Changing a minibinder against ComFB

The target is the competence protein ComFB from Oscillospiraceae.

Target sequence: MAMKYQNIMEDFVTMKLDEVIDDLNCCKCDQCRRDIISYALNRLAPKYVSTDTGRALAKVGLMSSQAEIDVLTAIYEGAEVVRKHPRHPVPKK

Starting minibinder: DEDEEAFFDERLGVLRRRGKPRLYRIFKRLFRRLVRERRRARGGRLSRREIREIVAQIEERMLRII

Predicted starting complex, target first:
């Protein structure tokens, strides 16, 4: 099913979280991941695209070092919030 | 390159001393990837200026956090 439009930051943030989640020392469950992603997305400017060409151009912009630094910082901040305020018992391992 | 990593640690190592070792690891991974990508685009080693530019971008963000 083709998307009518999408915020490419959703996929980008998810991908970056998967790359760094082991460094975050937080719960990796689906809910904690959703909490971190939601936190980060709410602190980042959305990048909506509606065409394959627009998606490709937006992805080029996300390859900049500044865009990546901003995303990783938002993820780190979200992980700090989740670690300090877990919605479920913290896994013992 | 050892010189690249040493320069990164000179500027960003403070994160470990400030009790932010997780952020240090994330930024170090980012630094290594940015260097690798820029080296691939150049087809060779990066100049000191290029390394300083990458580190400065990360350091600028760090300073807003600490």
């Amino acid at each position: 099913m083709a998307m009518k439009y999408q915020n490419i930051m959703e996929d980008f943030v998810t991908m970056k979280l998967d790359e760094v989640i082991d460094d975050l020392n937080c719960c990796k469950c689906d809910q904690c991941r959703r909490d971190i992603i939601s936190y980060a997305l709410n602190r980042l400017a959305p990048k909506y695209v509606s065409t394959d060409t627009g998606r490709a151009l937006a992805k080029v912009g996300l390859m900049s070092s500044q865009a990546e630094i901003d995303v990783l910082t938002a993820i780190y901040e979200g992980a700090e919030v989740v670690r300090k305020h877990p919605r479920h018992p913290v896994p013992k391992k | 390159d050892e010189d690249e990593e040493a320069f990164f640690d000179e500027r960003l190592g403070v994160l470990r001393r400030r009790g932010k070792p997780r952020l240090y690891r994330i930024f170090k991974r980012l630094f290594r990837r940015l260097v690798r990508e820029r080296r691939r685009a150049r087809g060779g080693r990066l100049s000191r200026r290029e390394i300083r530019e990458i580190v400065a971008q990360i350091e600028e963000r760090m300073l807003r956090i600490i």

All structures and binding changes here are a computer model's predictions, not measurements.

1. We begin with L34V/Q57N, and computed binding goes down. In the starting design, our first reference, Leu34 on the binder's second helix rests against the target's Ser65, and Gln57 on the third helix hydrogen bonds to that same serine. Each replacement is a carbon shorter, so reach may be the problem, but the mutant has no reliable placement on the target to inspect. We keep neither change.

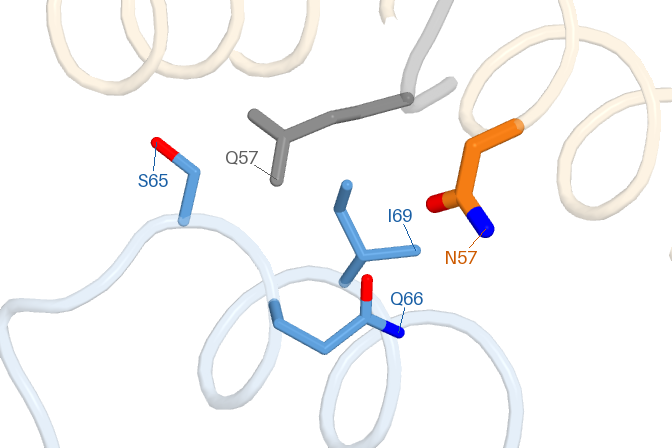
Q57N beside the target's Ser65, Gln66 and Ile69, with the old side chain gray, the new one orange and the target's residues blue. In every panel, a dashed line is a polar contact in that particular model; the text follows the consensus of the predictions, so the two can differ.

2. With E4A/K20H, computed binding goes up sharply. Position 4, on the first helix, has no lasting contact before or after. In the binder's loop, Lys20 only grazes the target's Tyr76, whereas His20 lies against it and forms a hydrogen bond. A polar ring can offer a tyrosine both things, so histidine is the likelier contributor, though the changes come as a pair. Meanwhile, the binder's Arg22 and Arg25 give up hydrogen bonds to the target's backbone, and Arg22 no longer sits near the target's like-charged Arg83. This mutant becomes the reference.

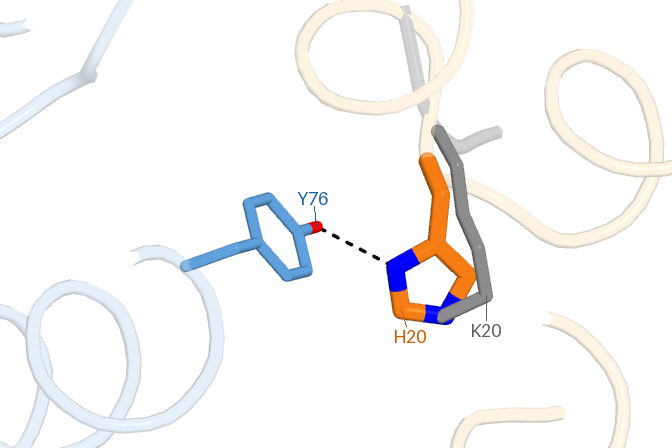
K20H next to the target's Tyr76.

3. Next comes R29K/E37R, both on the second helix, and computed binding goes down a long way. Arg29 forms a salt bridge with the target's Asp23, but the binder shifts in the mutant, and Lys29 lies against the target's Tyr76 instead. Arg37, replacing a glutamate with no regular partner, pairs with the target's Glu68 while approaching its positive Lys16. The binder also loses His20's hydrogen bond and Arg25's salt bridge. Positive charge alone may not be enough at position 29.

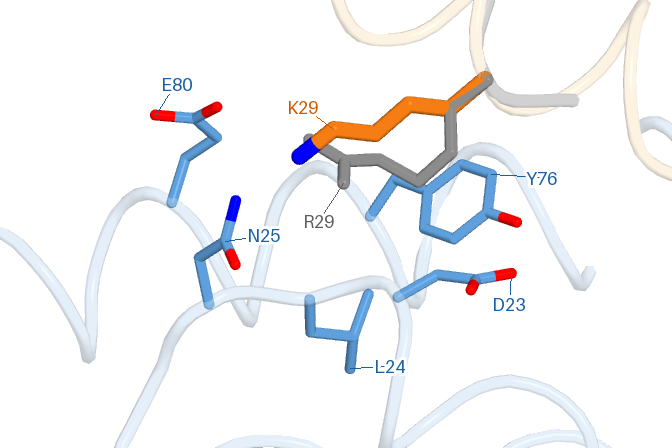
R29K, with the old binder laid onto the new pose, among the target's Asp23, Leu24, Asn25, Tyr76 and Glu80.

4. For I26H/R29Y, computed binding again goes far down. In the reference, the binder's Ile26 nestles against the target's Val20, Asp23 and Leu72, a largely greasy patch. Histidine brings a polar ring to that patch, and tyrosine lacks the charge for Arg29's salt bridge. Either could be costly, but the model cannot place this mutant with confidence.

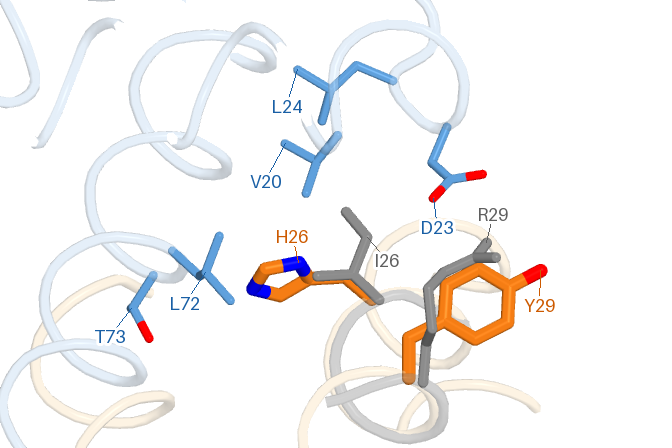
I26H/R29Y laid onto the reference pose, with the target's Val20, Asp23, Leu24, Leu72 and Thr73.

5. R25H/R29V sends computed binding steeply down. These binder arginines sit one helical turn apart, and both pair with the target's Asp23. Histidine is shorter and mostly neutral, while valine is small and nonpolar. No dependable pose emerges, plausibly because the aspartate is left without a positive partner.

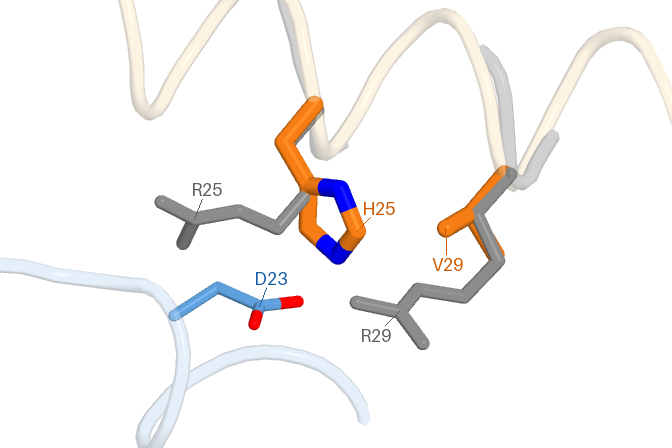
R25H/R29V laid onto the reference pose beside the target's Asp23.

6. Now take R52E/M62A, where computed binding goes up. Both positions lie on the binder's third helix, and neither holds a contact with the target in either design. The binder becomes less positive and sheds a flexible side chain, but the contacts do not explain the gain. We carry both changes into the new reference.

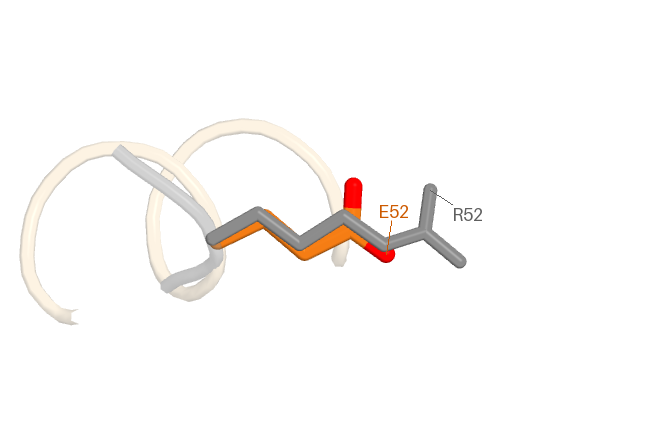
R52E, with no target residue close enough to be drawn.

7. Computed binding goes down with E5D/E37R. Position 5, on the first helix, does not engage the target as either acid. Arg37 adds a salt bridge to the target's Glu68 and a hydrogen bond to the backbone of its Met63. Those look favorable, so the contacts leave this loss unexplained, and the reference stands.

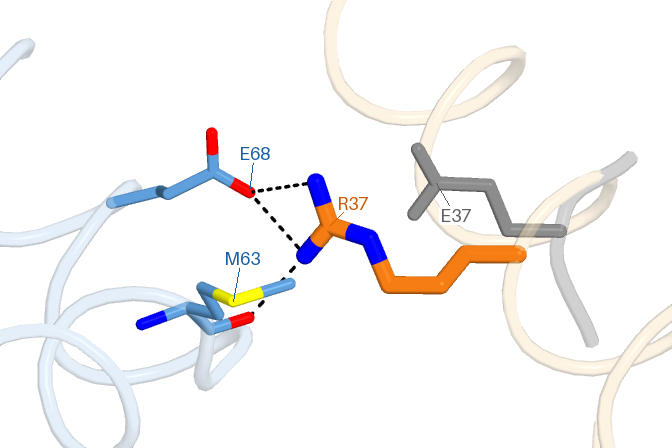
E37R with the target's Met63 and Glu68.

8. Under H20K/L23F/I65V, computed binding goes down heavily. In the reference, the binder's His20, Leu23 and Ile65 all gather around the target's Tyr76, with Ile65 also touching its Thr73. The mutant removes the histidine ring, enlarges the leucine and shortens the isoleucine. That may disturb the fit around the tyrosine, although without a trustworthy pose we cannot single out a change.

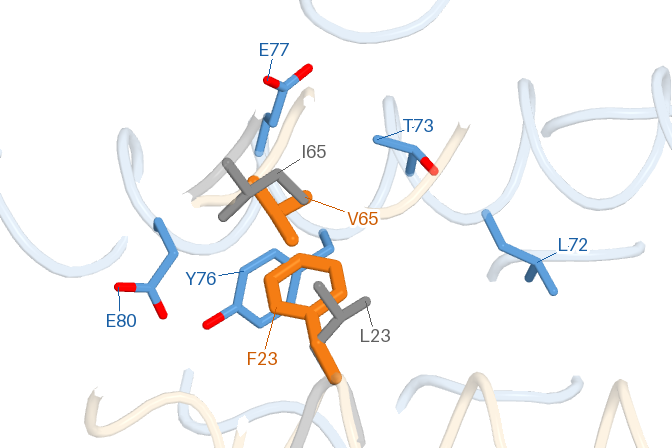
L23F/I65V laid onto the reference pose, with the target's Leu72, Thr73, Tyr76, Glu77 and Glu80.

9. The mutant D1S/R22A/E37R makes computed binding go up. Position 1, at the binder's tip, stays out of the interface. Arg22, on the second helix, lies along the target's Asp23, Leu24 and Asn25, while the small Ala22 touches its Tyr76 instead. Arg37 again reaches the target's Met63 backbone and Glu68, and the binder's Arg33 gains a salt bridge to the target's Glu19. Some contacts go, including Arg25's salt bridge and His20's packing. Since E37R also appears in mutants that lose ground, its value may depend on the accompanying changes. All three enter the reference.

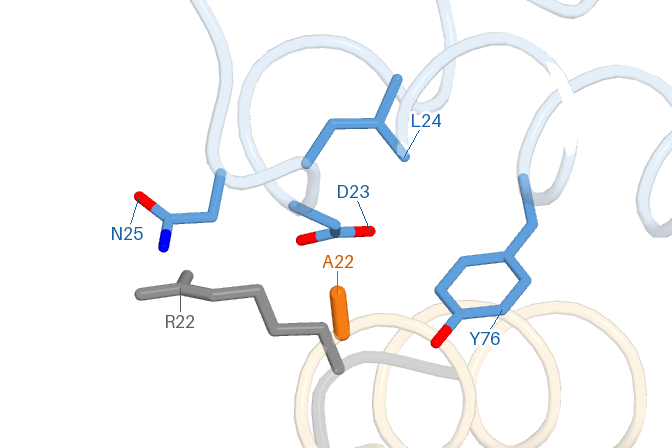
R22A with the target's Asp23, Leu24, Asn25 and Tyr76.

10. I26L/R61M brings computed binding far down. The binder's Ile26 fits against the target's Val20, Leu24 and Leu72. On the third helix, Arg61 lies across the target's Ile69 and Thr73 and pairs with its Asp70. Leucine keeps the greasiness but moves the branch, and methionine offers a long chain without the charge. The mutant's placement is uncertain, so shape, charge or both could be responsible.

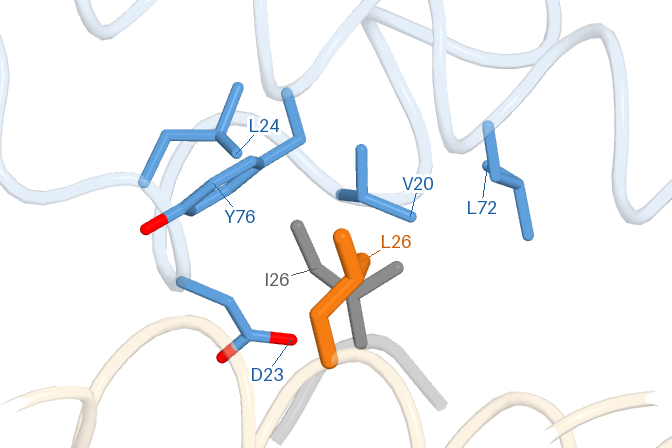
I26L among the target's Val20, Asp23, Leu24, Leu72 and Tyr76.

11. When we try R25N/Q57S, computed binding goes down. Asn25 still touches the target's Asp23, but lacks the hydrogen bond Arg25 makes to that residue's backbone. Gln57 hydrogen bonds to the target's Ser65 and Gln66 and leans on its Ile69, whereas Ser57 merely brushes Ile69. Both replacements are polar, yet they appear too short to reach those hydrogen bonding partners.

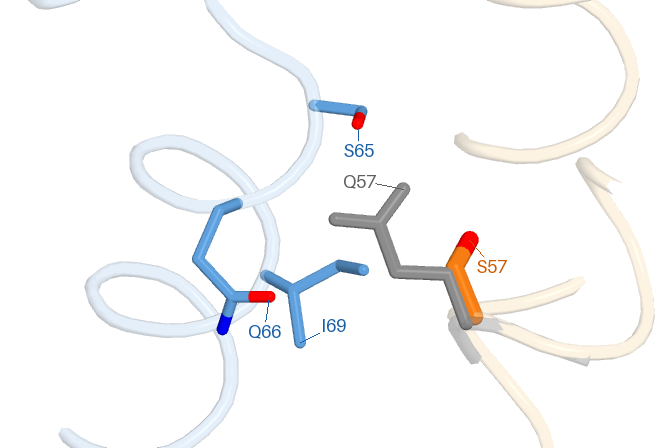
Q57S near the target's Ser65, Gln66 and Ile69.

12. With L23V/F27Q/Q57Y, computed binding goes down by a wide margin. Valine shortens the binder side chain that meets the target's Tyr76, and glutamine replaces a second-helix phenylalanine that scarcely reaches the target's Thr73. Tyrosine puts a rigid ring where Gln57 makes its hydrogen bonds. Lost packing or crowding might matter, but the model finds no convincing arrangement to examine.

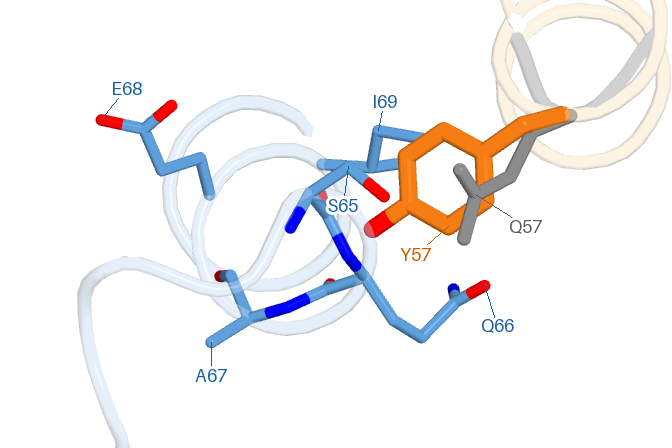
Q57Y laid onto the reference pose, with the target's Ser65, Gln66, Ala67, Glu68 and Ile69.

13. For L34I/I58F, computed binding goes up. Both binder positions keep their partners: Ile34 sits against the target's Ser65, and Phe58, on the third helix, against its Ile69. A different branch and a broader nonpolar face may fit this target helix more snugly, though we cannot divide the credit. Elsewhere, His20 regains its packing on the target's Tyr76 and Arg25 its salt bridge to Asp23, while Ala22 leaves the tyrosine. This is now the reference.

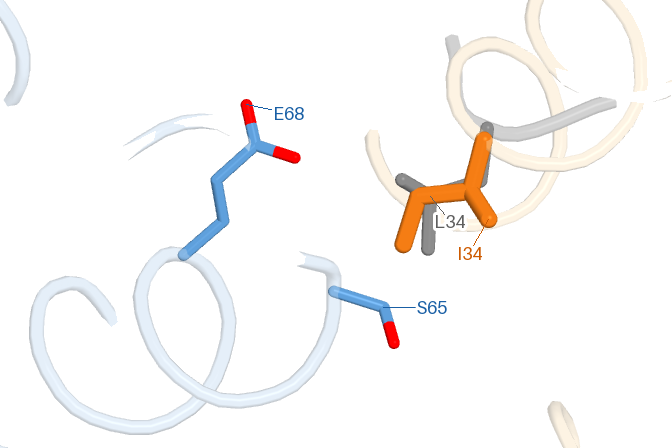
L34I beside the target's Ser65 and Glu68.

14. F27L/R42K leaves computed binding essentially level. The binder's Phe27 rests on the target's Ile69, while the smaller Leu27 only skims its Leu72 and Thr73. Position 42, further along the second helix, has no stable contact either way. The binder's Arg61 gains packing against the target's Gln66 and Asp70, but Arg25's salt bridge and Arg37's backbone hydrogen bond disappear. These shifts may offset each other, and we keep the reference.

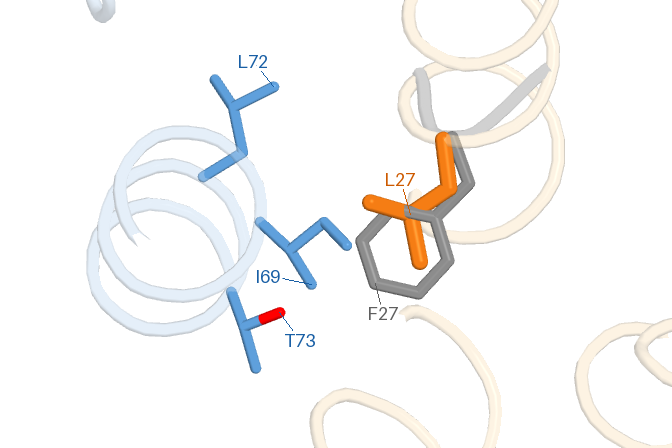
F27L with the target's Ile69, Leu72 and Thr73.

15. Computed binding goes down drastically with R29G/R61L. The binder loses the charges that pair with the target's Asp23 and Asp70, on opposite sides of the hydrophobic patch. Glycine also tends to loosen a helix. The model cannot settle on a pose, which fits the other mutants replacing either arginine, although none tests one alone.

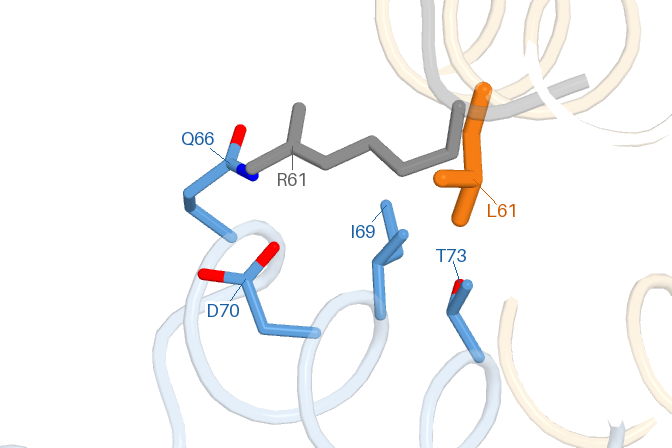
R61L with the target's Gln66, Ile69, Asp70 and Thr73.

16. With L23F/F27L/I34V, computed binding hardly moves. Phe23 keeps the leucine's contact with the target's Tyr76 and extends to its Thr73. Leu27 loses touch with the target's Ile69, and Val34 still meets its Ser65. The binder's Arg61 and Arg64 gain packing, while Arg25 loses its salt bridge and Arg38 its hydrogen bond to Ser65. Since Phe23 and Val34 are tolerated here, their partner changes may account for the losses in mutants 8 and 1. The reference stays.

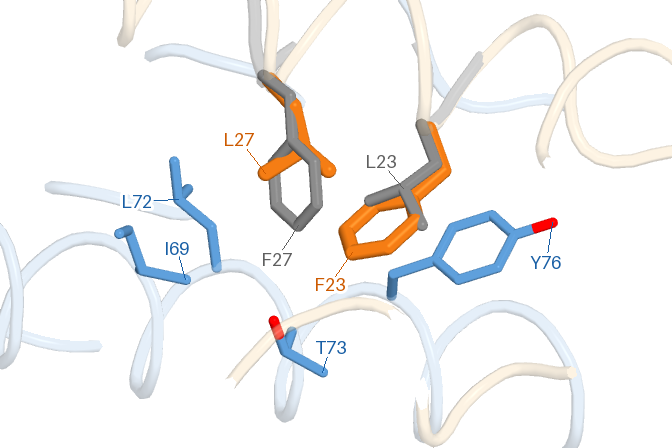
L23F/F27L with the target's Ile69, Leu72, Thr73 and Tyr76.

The best design overall is mutant 13, which carries D1S/E4A/K20H/R22A/L34I/E37R/R52E/I58F/M62A. Its computed binding is far above that of the starting design, and its interface is predicted with confidence.

Final sequence: SEDAEAFFDERLGVLRRRGHPALYRIFKRLFRRIVRRRRRARGGRLSRREIEEIVAQFEERALRII

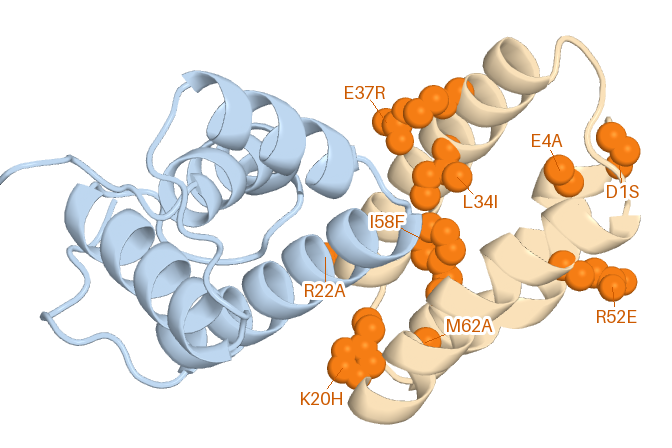
The final complex, with the target pale blue, the binder pale orange and the side chains that differ from the start as orange spheres.

So what does ComFB want from a binder? The predictions favor a nonpolar center, with the binder's Ile26, Leu30 and Phe58 covering the target's Val20, Leu24, Ile69 and Leu72. They also favor surrounding the target's Tyr76 with the binder's His20, a ring that can hydrogen bond, and the hydrophobic Leu23 and Ile65. Binder positions 23, 27 and 34 seem to allow some variety among nonpolar side chains.

Around that center, the predictions favor long side chains that reach polar partners. The binder's Arg25 and Arg29 meet the target's Asp23, Arg61 meets Asp70, and Gln57 meets Ser65. The binder's Arg33 and Arg37 pair with the target's Glu19 and Glu68, though adding Arg37 is no guarantee of a gain.

What they discourage is replacing the binder's arginines at 25, 29 and 61, reshaping Ile26, or trading Gln57 for something shorter or bulkier. Computed binding goes down in every mutant that does so, with the caution that each also carries another change.